Side chains at an antibody interface with an adenylate kinase family enzyme

The starting design is an antibody Fv whose VH and VL loops rest on helices and neighbouring loops of the target, an adenylate kinase family enzyme from Bacillaceae. Nothing here is measured in a lab: every structure and outcome is computed.

Target: MMASTLLLMTACENKEQADSLSLASNSKQIVFFSDEEEYEEEISYYNAIIELKKEYPEEIKNMKVLTASEVEEYYNTFRVNHCPAILVYYHNHVIVQIQGDAETRDIINPIANALSRN

Starting design: VH: EVQLVESGGGLVKPGGSLRLSCAASGFTLDFNIMHWVRQTPEKRLEWVATIIGLIGRTYFPDSVKGRFTISRDNAKNSLYLQMNSLRAEDTAVYYCARLVPPSPYSSEYGRDVWGQGTTVTVSS VL: DIVMTQTPLSLSVTPGQPASISCKSSQRLTNSLGKNLLNWYLQKPGQSPQLLIYYASNRFSGVPDRFSGSGSGTDFTLKISRVEAEDVGVYYCMQAPKLPGTFGGGTKVEIK

In silico complex, binder last:
Amino acid sequence: MMASTLLLMTACENKEQADSLSLASNSKQIVFFSDEEEYEEEISYYNAIIELKKEYPEEIKNMKVLTASEVEEYYNTFRVNHCPAILVYYHNHVIVQIQGDAETRDIINPIANALSRN
Amino acid sequence: EVQLVESGGGLVKPGGSLRLSCAASGFTLDFNIMHWVRQTPEKRLEWVATIIGLIGRTYFPDSVKGRFTISRDNAKNSLYLQMNSLRAEDTAVYYCARLVPPSPYSSEYGRDVWGQGTTVTVSS
Amino acid sequence: DIVMTQTPLSLSVTPGQPASISCKSSQRLTNSLGKNLLNWYLQKPGQSPQLLIYYASNRFSGVPDRFSGSGSGTDFTLKISRVEAEDVGVYYCMQAPKLPGTFGGGTKVEIK
Repeated sequence: MMASTLLLMTACENKEQADSLSLASNSKQIVFFSDEEEYEEEISYYNAIIELKKEYPEEIKNMKVLTASEVEEYYNTFRVNHCPAILVYYHNHVIVQIQGDAETRDIINPIANALSRN
Repeated sequence: EVQLVESGGGLVKPGGSLRLSCAASGFTLDFNIMHWVRQTPEKRLEWVATIIGLIGRTYFPDSVKGRFTISRDNAKNSLYLQMNSLRAEDTAVYYCARLVPPSPYSSEYGRDVWGQGTTVTVSS
Repeated sequence: DIVMTQTPLSLSVTPGQPASISCKSSQRLTNSLGKNLLNWYLQKPGQSPQLLIYYASNRFSGVPDRFSGSGSGTDFTLKISRVEAEDVGVYYCMQAPKLPGTFGGGTKVEIK
């Protein structure tokens, strides 16, 4: 009973946070978490997003960009522990997430795979 | 073909203002990191503005901070540099540039795109 | 702002002889992934700058192997093993990941 209650409360809290950010839940929603002090680490993410736009222009057009100063609490809700971070949100779940130092390919490949699957 | 074309340079008196334009073709500016780089008569290169298109964040060196602003118009696929309170030391050829940081894992290694430059002369 | 100090300011080289250019930065350019975030550019007369070396030591596509880069941290070197007439121009080191980006003062290379 306690485990089931905790799962339900967590799922409701995630949906509530996603709704307050106006995240789409019936289509795949990309969210990028940015911190202006982490520009050096974010370059690979910018390059990845630019490349992803070539194949997924609508998903990138609809991407939400969140900054540390705006939404620090959402780091905990989406389990983002480090900026930069990028994730795909679909049907009230994070279906893929990359955070921190990463090479451009290691961002592109998981995100593209998540966007291309039905 | 990817191309950048600058315009708007000219002769201006100290304290004056000038707006440079950069028209992009062959790619969209919207998410790209774009720069203005100037080359002085002494052939020094100086970064004067950066815009991170994805998040709209802008950066300037201390030499121009507060006097220059950078902006874009995605509908016209154009980048702008507004220069105010111009000084003699701002005399330079101004380049618009897309300087993609190289990545050994990217299929589009450091394909830098520079315009031909537009000349700004600040003189009495 | 990161200061990039480039030496010498100019070189006059007999064709076929080597050239060496030094670049020192006021801060470390090695990132948390161990990459040295320093590039070398050549501006030939009448042209825009063009990339030669990225990440301190990697030749960009199409750059002849007589060009080599080395160094780490704050000290970097560009070497040309045999200077040719087409290598004439101004060489710049540059860092961009720590905004605003900064260039070295340039090294003019001429043929004797």

Numbering is sequential along each chain. Binder residues carry VH or VL, and unprefixed residues belong to the target.

VH F31, VH I33, VH I52 and VH L54 cover a largely hydrophobic surface that includes Y39, Y46, I49 and I50, while VL L99 leans on Y39. Charges pair up too: VH D30 with K53, VL K35 with E103, and VL K98 with E40. Each round alters the parent sequence, the best design so far.

Round 1. What does VH I33P + VH Y105F + VL A96P do? VH I33 rests against Y46, VH Y105 lies against R105, and VL A96 grazes Y39.

Prediction: Computed binding goes down sharply. The model cannot place this variant with confidence, so there are no new contacts to read. Two prolines may distort their loops, though no single replacement can be blamed.

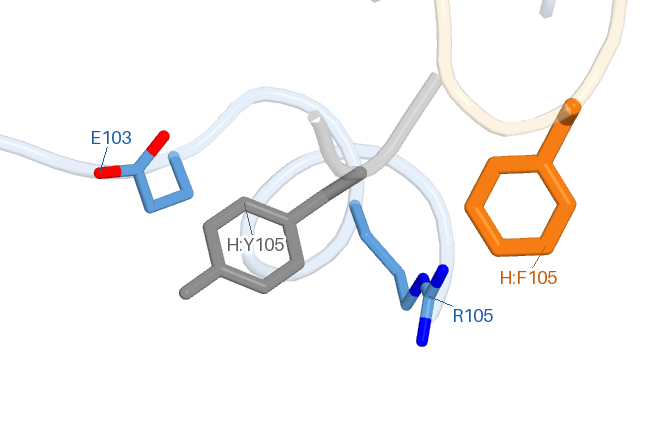
VH Y105F near E103 and R105, overlaid on the parent's pose, with the old side chain gray, the new one orange and target residues blue. Throughout, dashed lines are the polar contacts of just the one model drawn; the text counts only contacts that most of the models share.

Round 2. How about VH D30S + VH I33D + VH Y105F? The old residues, in order, form a salt bridge with K53, touch Y46 and touch R105.

Prediction: This variant is far less likely to bind, by the model. Again no reliable pose emerges. Removing a charge partner for K53 and placing an acid beside Y46 could both contribute.

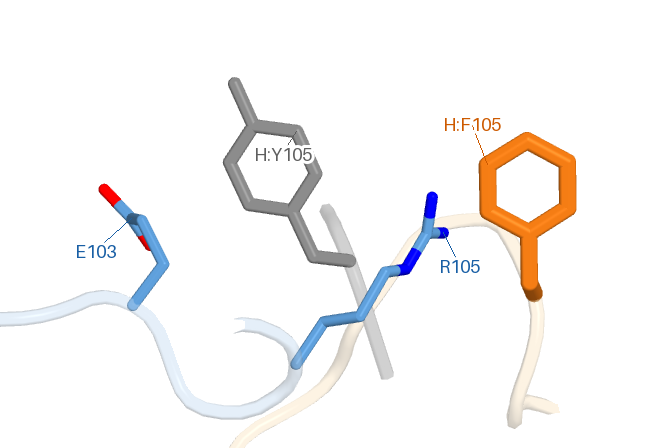
VH Y105F beside E103 and R105, with the variant superimposed on the parent's pose.

Round 3. VH R57 hydrogen-bonds to S34 and lies along E36, while VL N31 and VL A96 only brush E40 and Y39, respectively. What follows from VH R57E + VL N31K + VL A96Y?

Prediction: Computed binding goes down. VL K31 settles against E40, but VL Y96 finds no lasting partner, and VH F31 and VH L54 lose I49. VH E57 sits close to E36, so repulsion between acids is a plausible part of the cost.

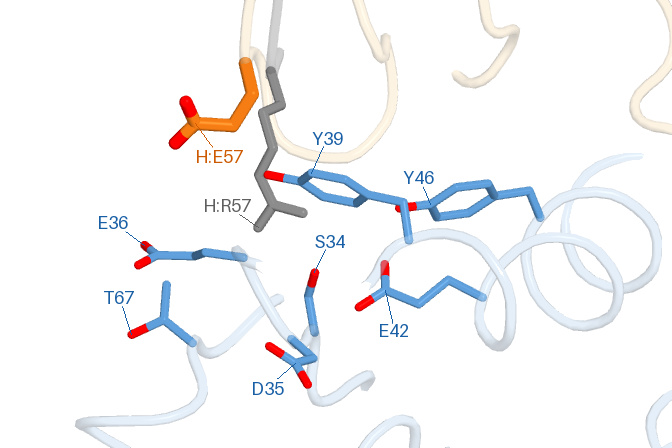
VH R57E among target residues including S34, D35 and E36.

Round 4. Where does VH L54D + VH S107R + VL K98E lead? VH L54 nestles among F32, Y46, I49 and M63, VH S107 just reaches E51, and VL K98 pairs with E40.

Prediction: By the model, the design is less likely to bind. None of the new residues holds a steady contact. Aspartate probably suits the hydrophobic patch poorly, and reversing the lysine's charge removes its attraction to E40.

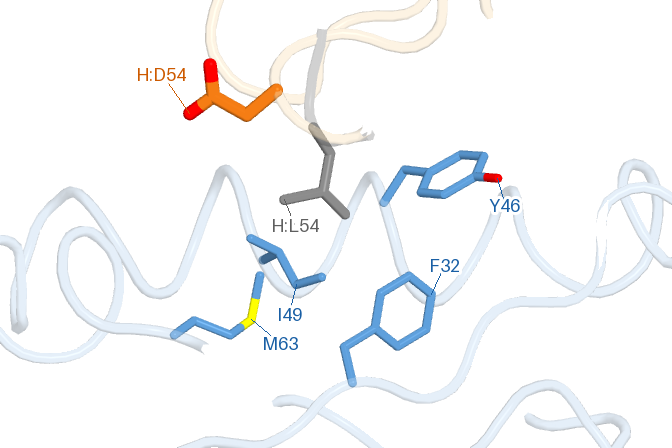
VH L54D with F32, Y46, I49 and M63.

Round 5. What happens with VH I33D alone, replacing the isoleucine that rests on Y46?

Prediction: Computed binding goes down. VH D33 hydrogen-bonds to Y39 but gives up Y46, and elsewhere VH L54 loses I49 and VH R57 its bond to S34. Nonpolar packing seems worth more here than the new polar contact. The fall is smaller than in round 2, suggesting that the other replacements there added to the damage.

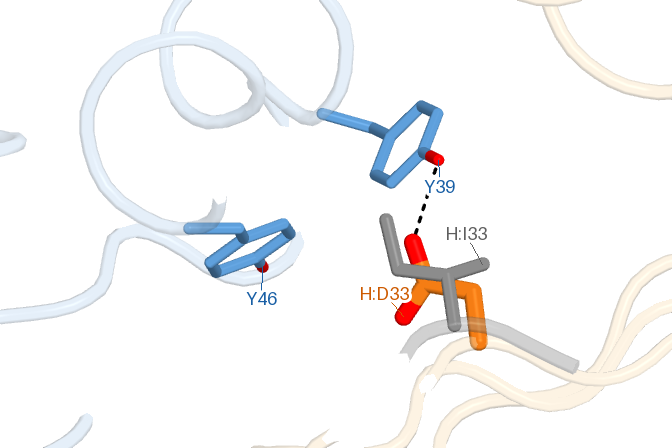
VH I33D with Y39 and Y46.

Round 6. VH S103 hardly reaches T104. What does the much larger side chain of VH S103Y do?

Prediction: Computed binding stays about level, and the serine remains. The tyrosine lies against N47 and T104 and hydrogen-bonds to E51. These added contacts do not explain the flat result, a reminder that touching more of the target need not help.

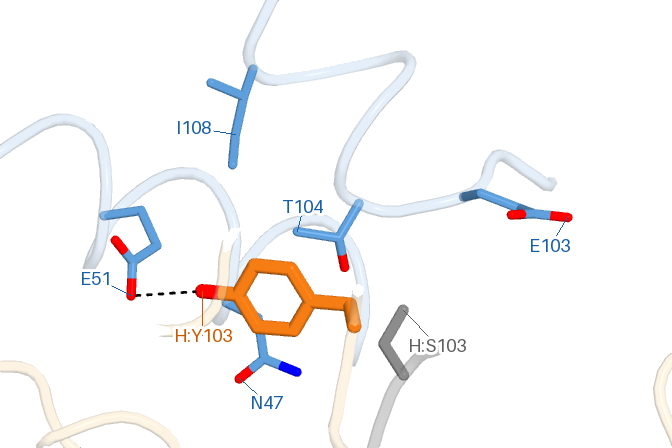
VH S103Y among target residues including N47, E51 and T104.

Round 7. How does VH R57F fare, given the arginine's hydrogen bond to S34 and its contact with E36?

Prediction: The variant is about as likely to bind, by the model, and is not kept. Phenylalanine loses the hydrogen bond but still touches E36, as VH I55 now does. A positive charge thus seems optional here, even if round 3 argues against a negative one.

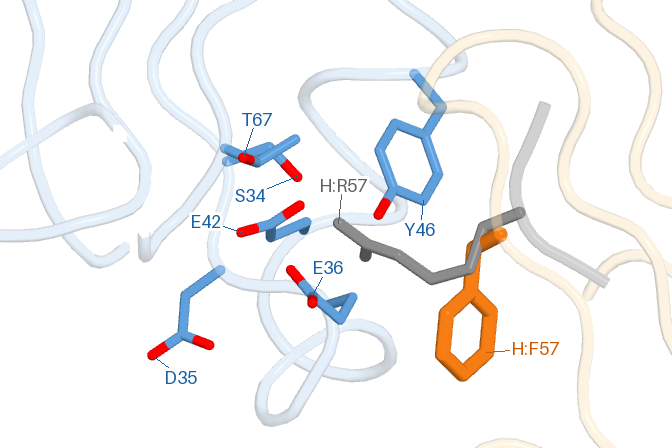
VH R57F near S34, D35 and E36.

Round 8. What about VH I52L + VH R57I + VL P97L? VH I52 touches Y39 and Y46, VH R57 engages S34 and E36, and VL P97 sits on I43.

Prediction: Computed binding goes down, leaving the starting design as the parent sequence. The pose is too uncertain for contacts to explain the drop.

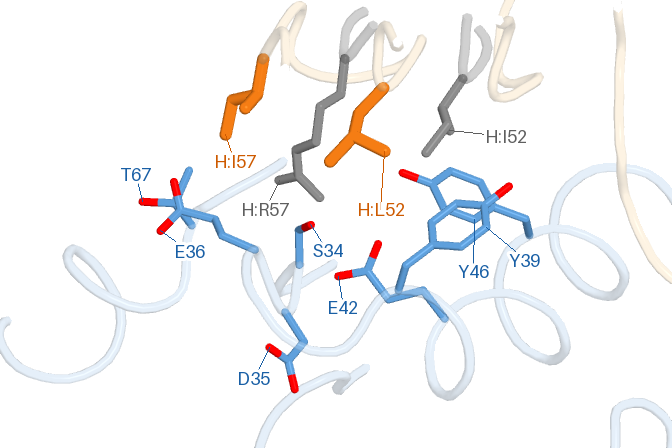
VH R57I + VH I52L with target residues including S34, E36, Y39 and Y46.

Round 9. VH F31 spreads its ring over I49, I50, K53 and I60. What comes of VH F31D?

Prediction: Computed binding goes up, and this becomes the parent sequence. VH D31 lies against K53 and takes over the salt bridge from VH D30. VH L54 trades F32 and Y46 for I50 and K53, while VH I55 picks up F32. The acid probably works because it has a lysine to pair with, while neighbouring side chains cover some of the hydrophobic surface.

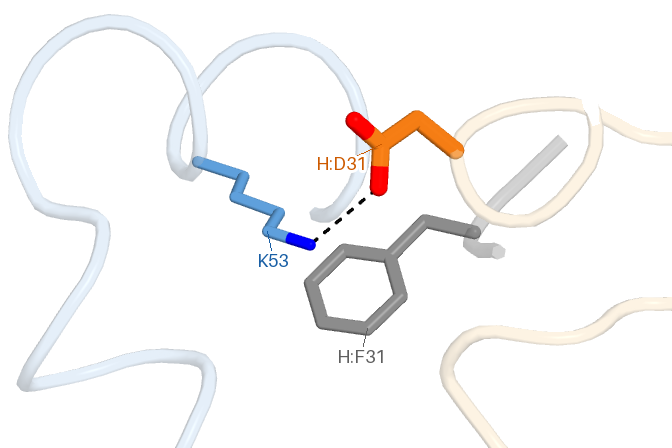
VH F31D beside K53, with the old binder overlaid on the new pose.

Round 10. In this parent sequence, VL L33 lies along the loop formed by D101, A102 and E103. What does VL L33F change?

Prediction: Computed binding barely moves, so the leucine stays. Phenylalanine touches the same residues, and a larger nonpolar group apparently offers this acidic loop nothing extra.

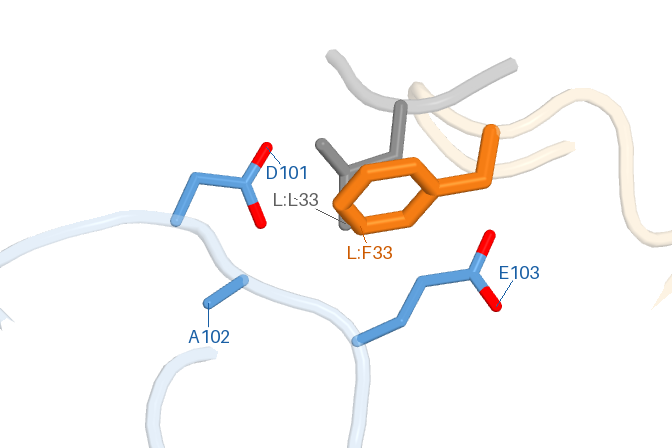
VL L33F with D101, A102 and E103.

Round 11. VL P97 now touches E40 and I43, and its backbone hydrogen-bonds to that of E40. What is the effect of VL P97L alone?

Prediction: By the model, the chance of binding is about the same, and the parent sequence stands. Leucine retains only the packing against E40, which suggests that proline's other contacts are dispensable here.

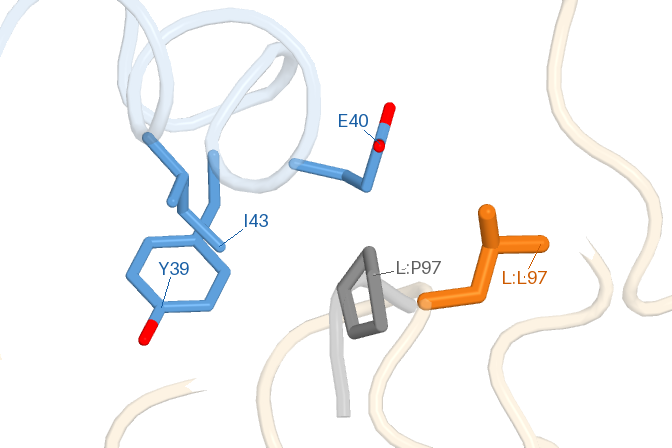
VL P97L with Y39, E40 and I43.

Round 12. What should we expect from VH I52L + VH P101Q + VL L33H? VH I52 rests on Y46, VH P101 skims N47, and VL L33 lines D101, A102 and E103.

Prediction: The design is more likely to bind, by the model, and all three replacements carry forward. VH L52 and VH Q101 touch what their predecessors did, while VL H33 keeps its packing and adds hydrogen bonds to D101 and E103. Y46 gains bonds to the backbone of VH D30 and VH G53, though VH L54 leaves I50 and K53. A hydrogen-bond donor plausibly suits the acidic loop, but the histidine's share of the gain is not isolated.

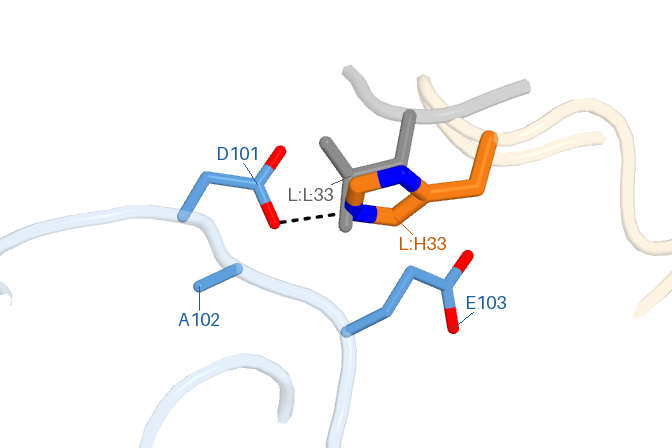
VL L33H with D101, A102 and E103.

Round 13. VH H35 grazes Y39, VL N31 now hydrogen-bonds to E40, and VL H33 bonds to D101 and E103. How does VH H35M + VL N31D + VL H33Y compare?

Prediction: Computed binding goes down, and the set is dropped. VH M35 and VL D31 have no stable partner, and VL Y33 lies against E103 and R105 without the histidine's hydrogen bonds. Those lost bonds, and an acid introduced near E40, are likely contributors.

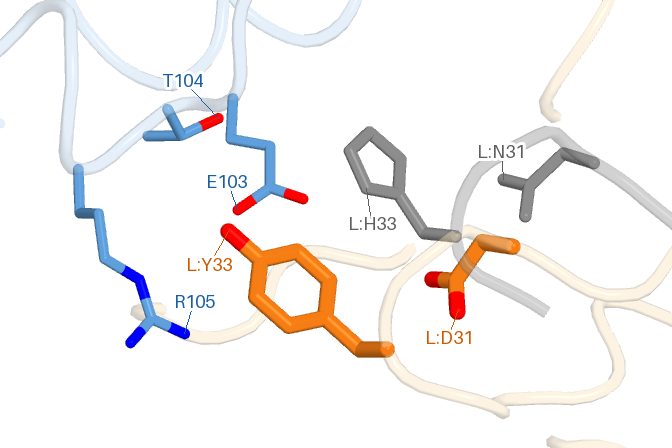
VL H33Y + VL N31D with E103, T104 and R105, the old binder overlaid on the new pose.

Round 14. What of VH L29F + VH I33P + VL H33F? VH L29 makes no lasting target contact, VH I33 touches I43 and Y46, and VL H33 bonds to D101 and E103.

Prediction: The model rates this variant less likely to bind, so the parent sequence holds. The pose shifts, and Y46 loses its bonds to the VH backbone. VH F29 remains without a partner, VH P33 only brushes Y39, and VL F33 lies against E41, G100 and D101. Losing either the isoleucine's packing or the histidine's hydrogen bonds could account for the decline.

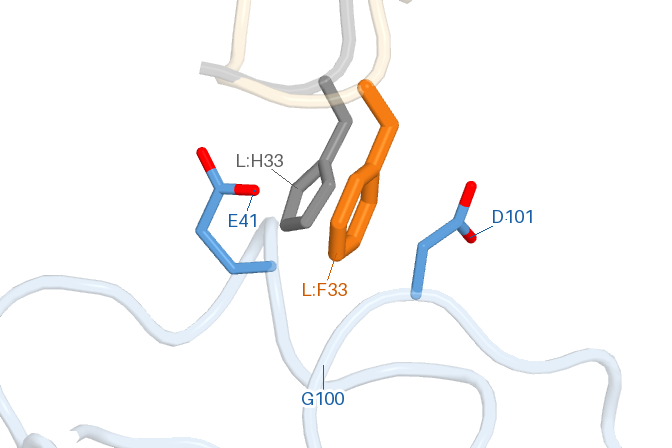
VL H33F with E41, G100 and D101, the old binder overlaid on the new pose.

Round 15. VL P97 touches E40, while neither VH R111 nor VL G101 steadily meets the target. What does VH R111M + VL P97L + VL G101L do?

Prediction: Computed binding goes up, and all three join the parent sequence. VL L101 reaches Y39, VL L97 skims E40, and VH M111 has no steady contact. VH D31 and VH L54 gain I50, while VH Y105 lets go of E51 and R105. Since VL P97L alone was neutral in an earlier parent, leucine against the Y39 ring is an appealing explanation, though VH R111M may act indirectly.

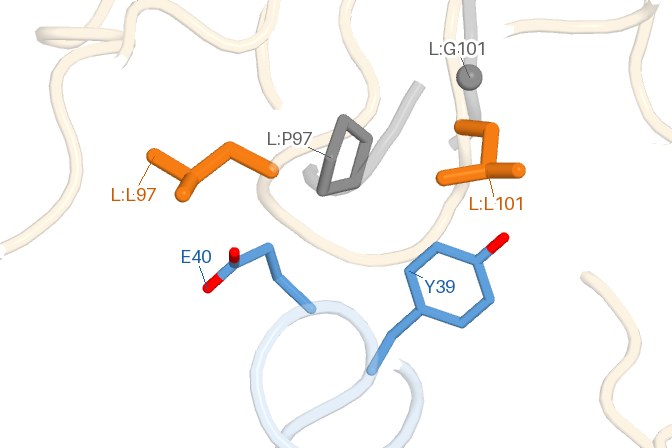
VL P97L + VL G101L with Y39 and E40.

Round 16. How does VH G53I + VH L99Q turn out? VH G53 hydrogen-bonds to Y46 through its backbone, and VH L99 has no regular partner on the target.

Prediction: By the model, the variant is more likely to bind, and both replacements are kept. VH I53 preserves the backbone bond, and VH Q99 just reaches Y39. Such small changes in contact do not explain the gain.

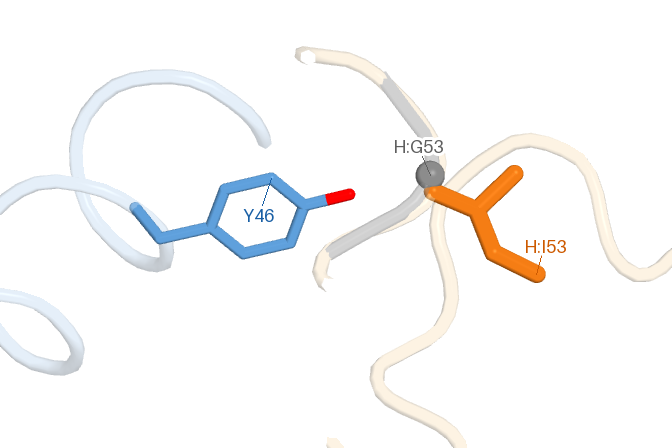
VH G53I beside Y46.

The best design overall comes from round 16, with computed binding far above that of the start. It carries VH F31D + VH I52L + VH G53I + VH L99Q + VH P101Q + VH R111M + VL L33H + VL P97L + VL G101L.

Final design: VH: EVQLVESGGGLVKPGGSLRLSCAASGFTLDDNIMHWVRQTPEKRLEWVATILILIGRTYFPDSVKGRFTISRDNAKNSLYLQMNSLRAEDTAVYYCARQVQPSPYSSEYGMDVWGQGTTVTVSS VL: DIVMTQTPLSLSVTPGQPASISCKSSQRLTNSHGKNLLNWYLQKPGQSPQLLIYYASNRFSGVPDRFSGSGSGTDFTLKISRVEAEDVGVYYCMQALKLPLTFGGGTKVEIK

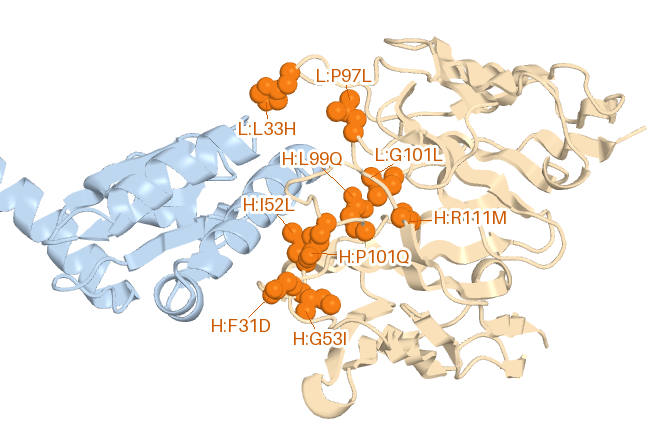
The whole final complex, with the target pale blue, the binder pale orange and side chains that differ from the start as orange spheres.

What, then, does this target want? The predictions favor nonpolar side chains over its helical surface: VH I33 and VH L52 on I43 and Y46, VH L54 on Y46 and I50, and VL L99 and VL L101 on Y39. VH I55 extends this cover to F32 and V65, and the VH backbone hydrogen-bonds to Y46.

Around that core, they favor matching polar groups. An acid at VH 31 pairs with K53, the only gain traced to a single replacement. Donors and positive charges face the target's acids: VL S32 and VL H33 at D101, VL N31 at E40, VL K98 at E38, and VH R57 at E36, although phenylalanine does about as well at VH 57 in the starting design.

The predictions disfavor aspartate at VH 33. On the weaker evidence of combined replacements, they also argue against proline there, aspartate at VH 54, acids facing E36 or E40, and exchanging VL H33 for phenylalanine or tyrosine.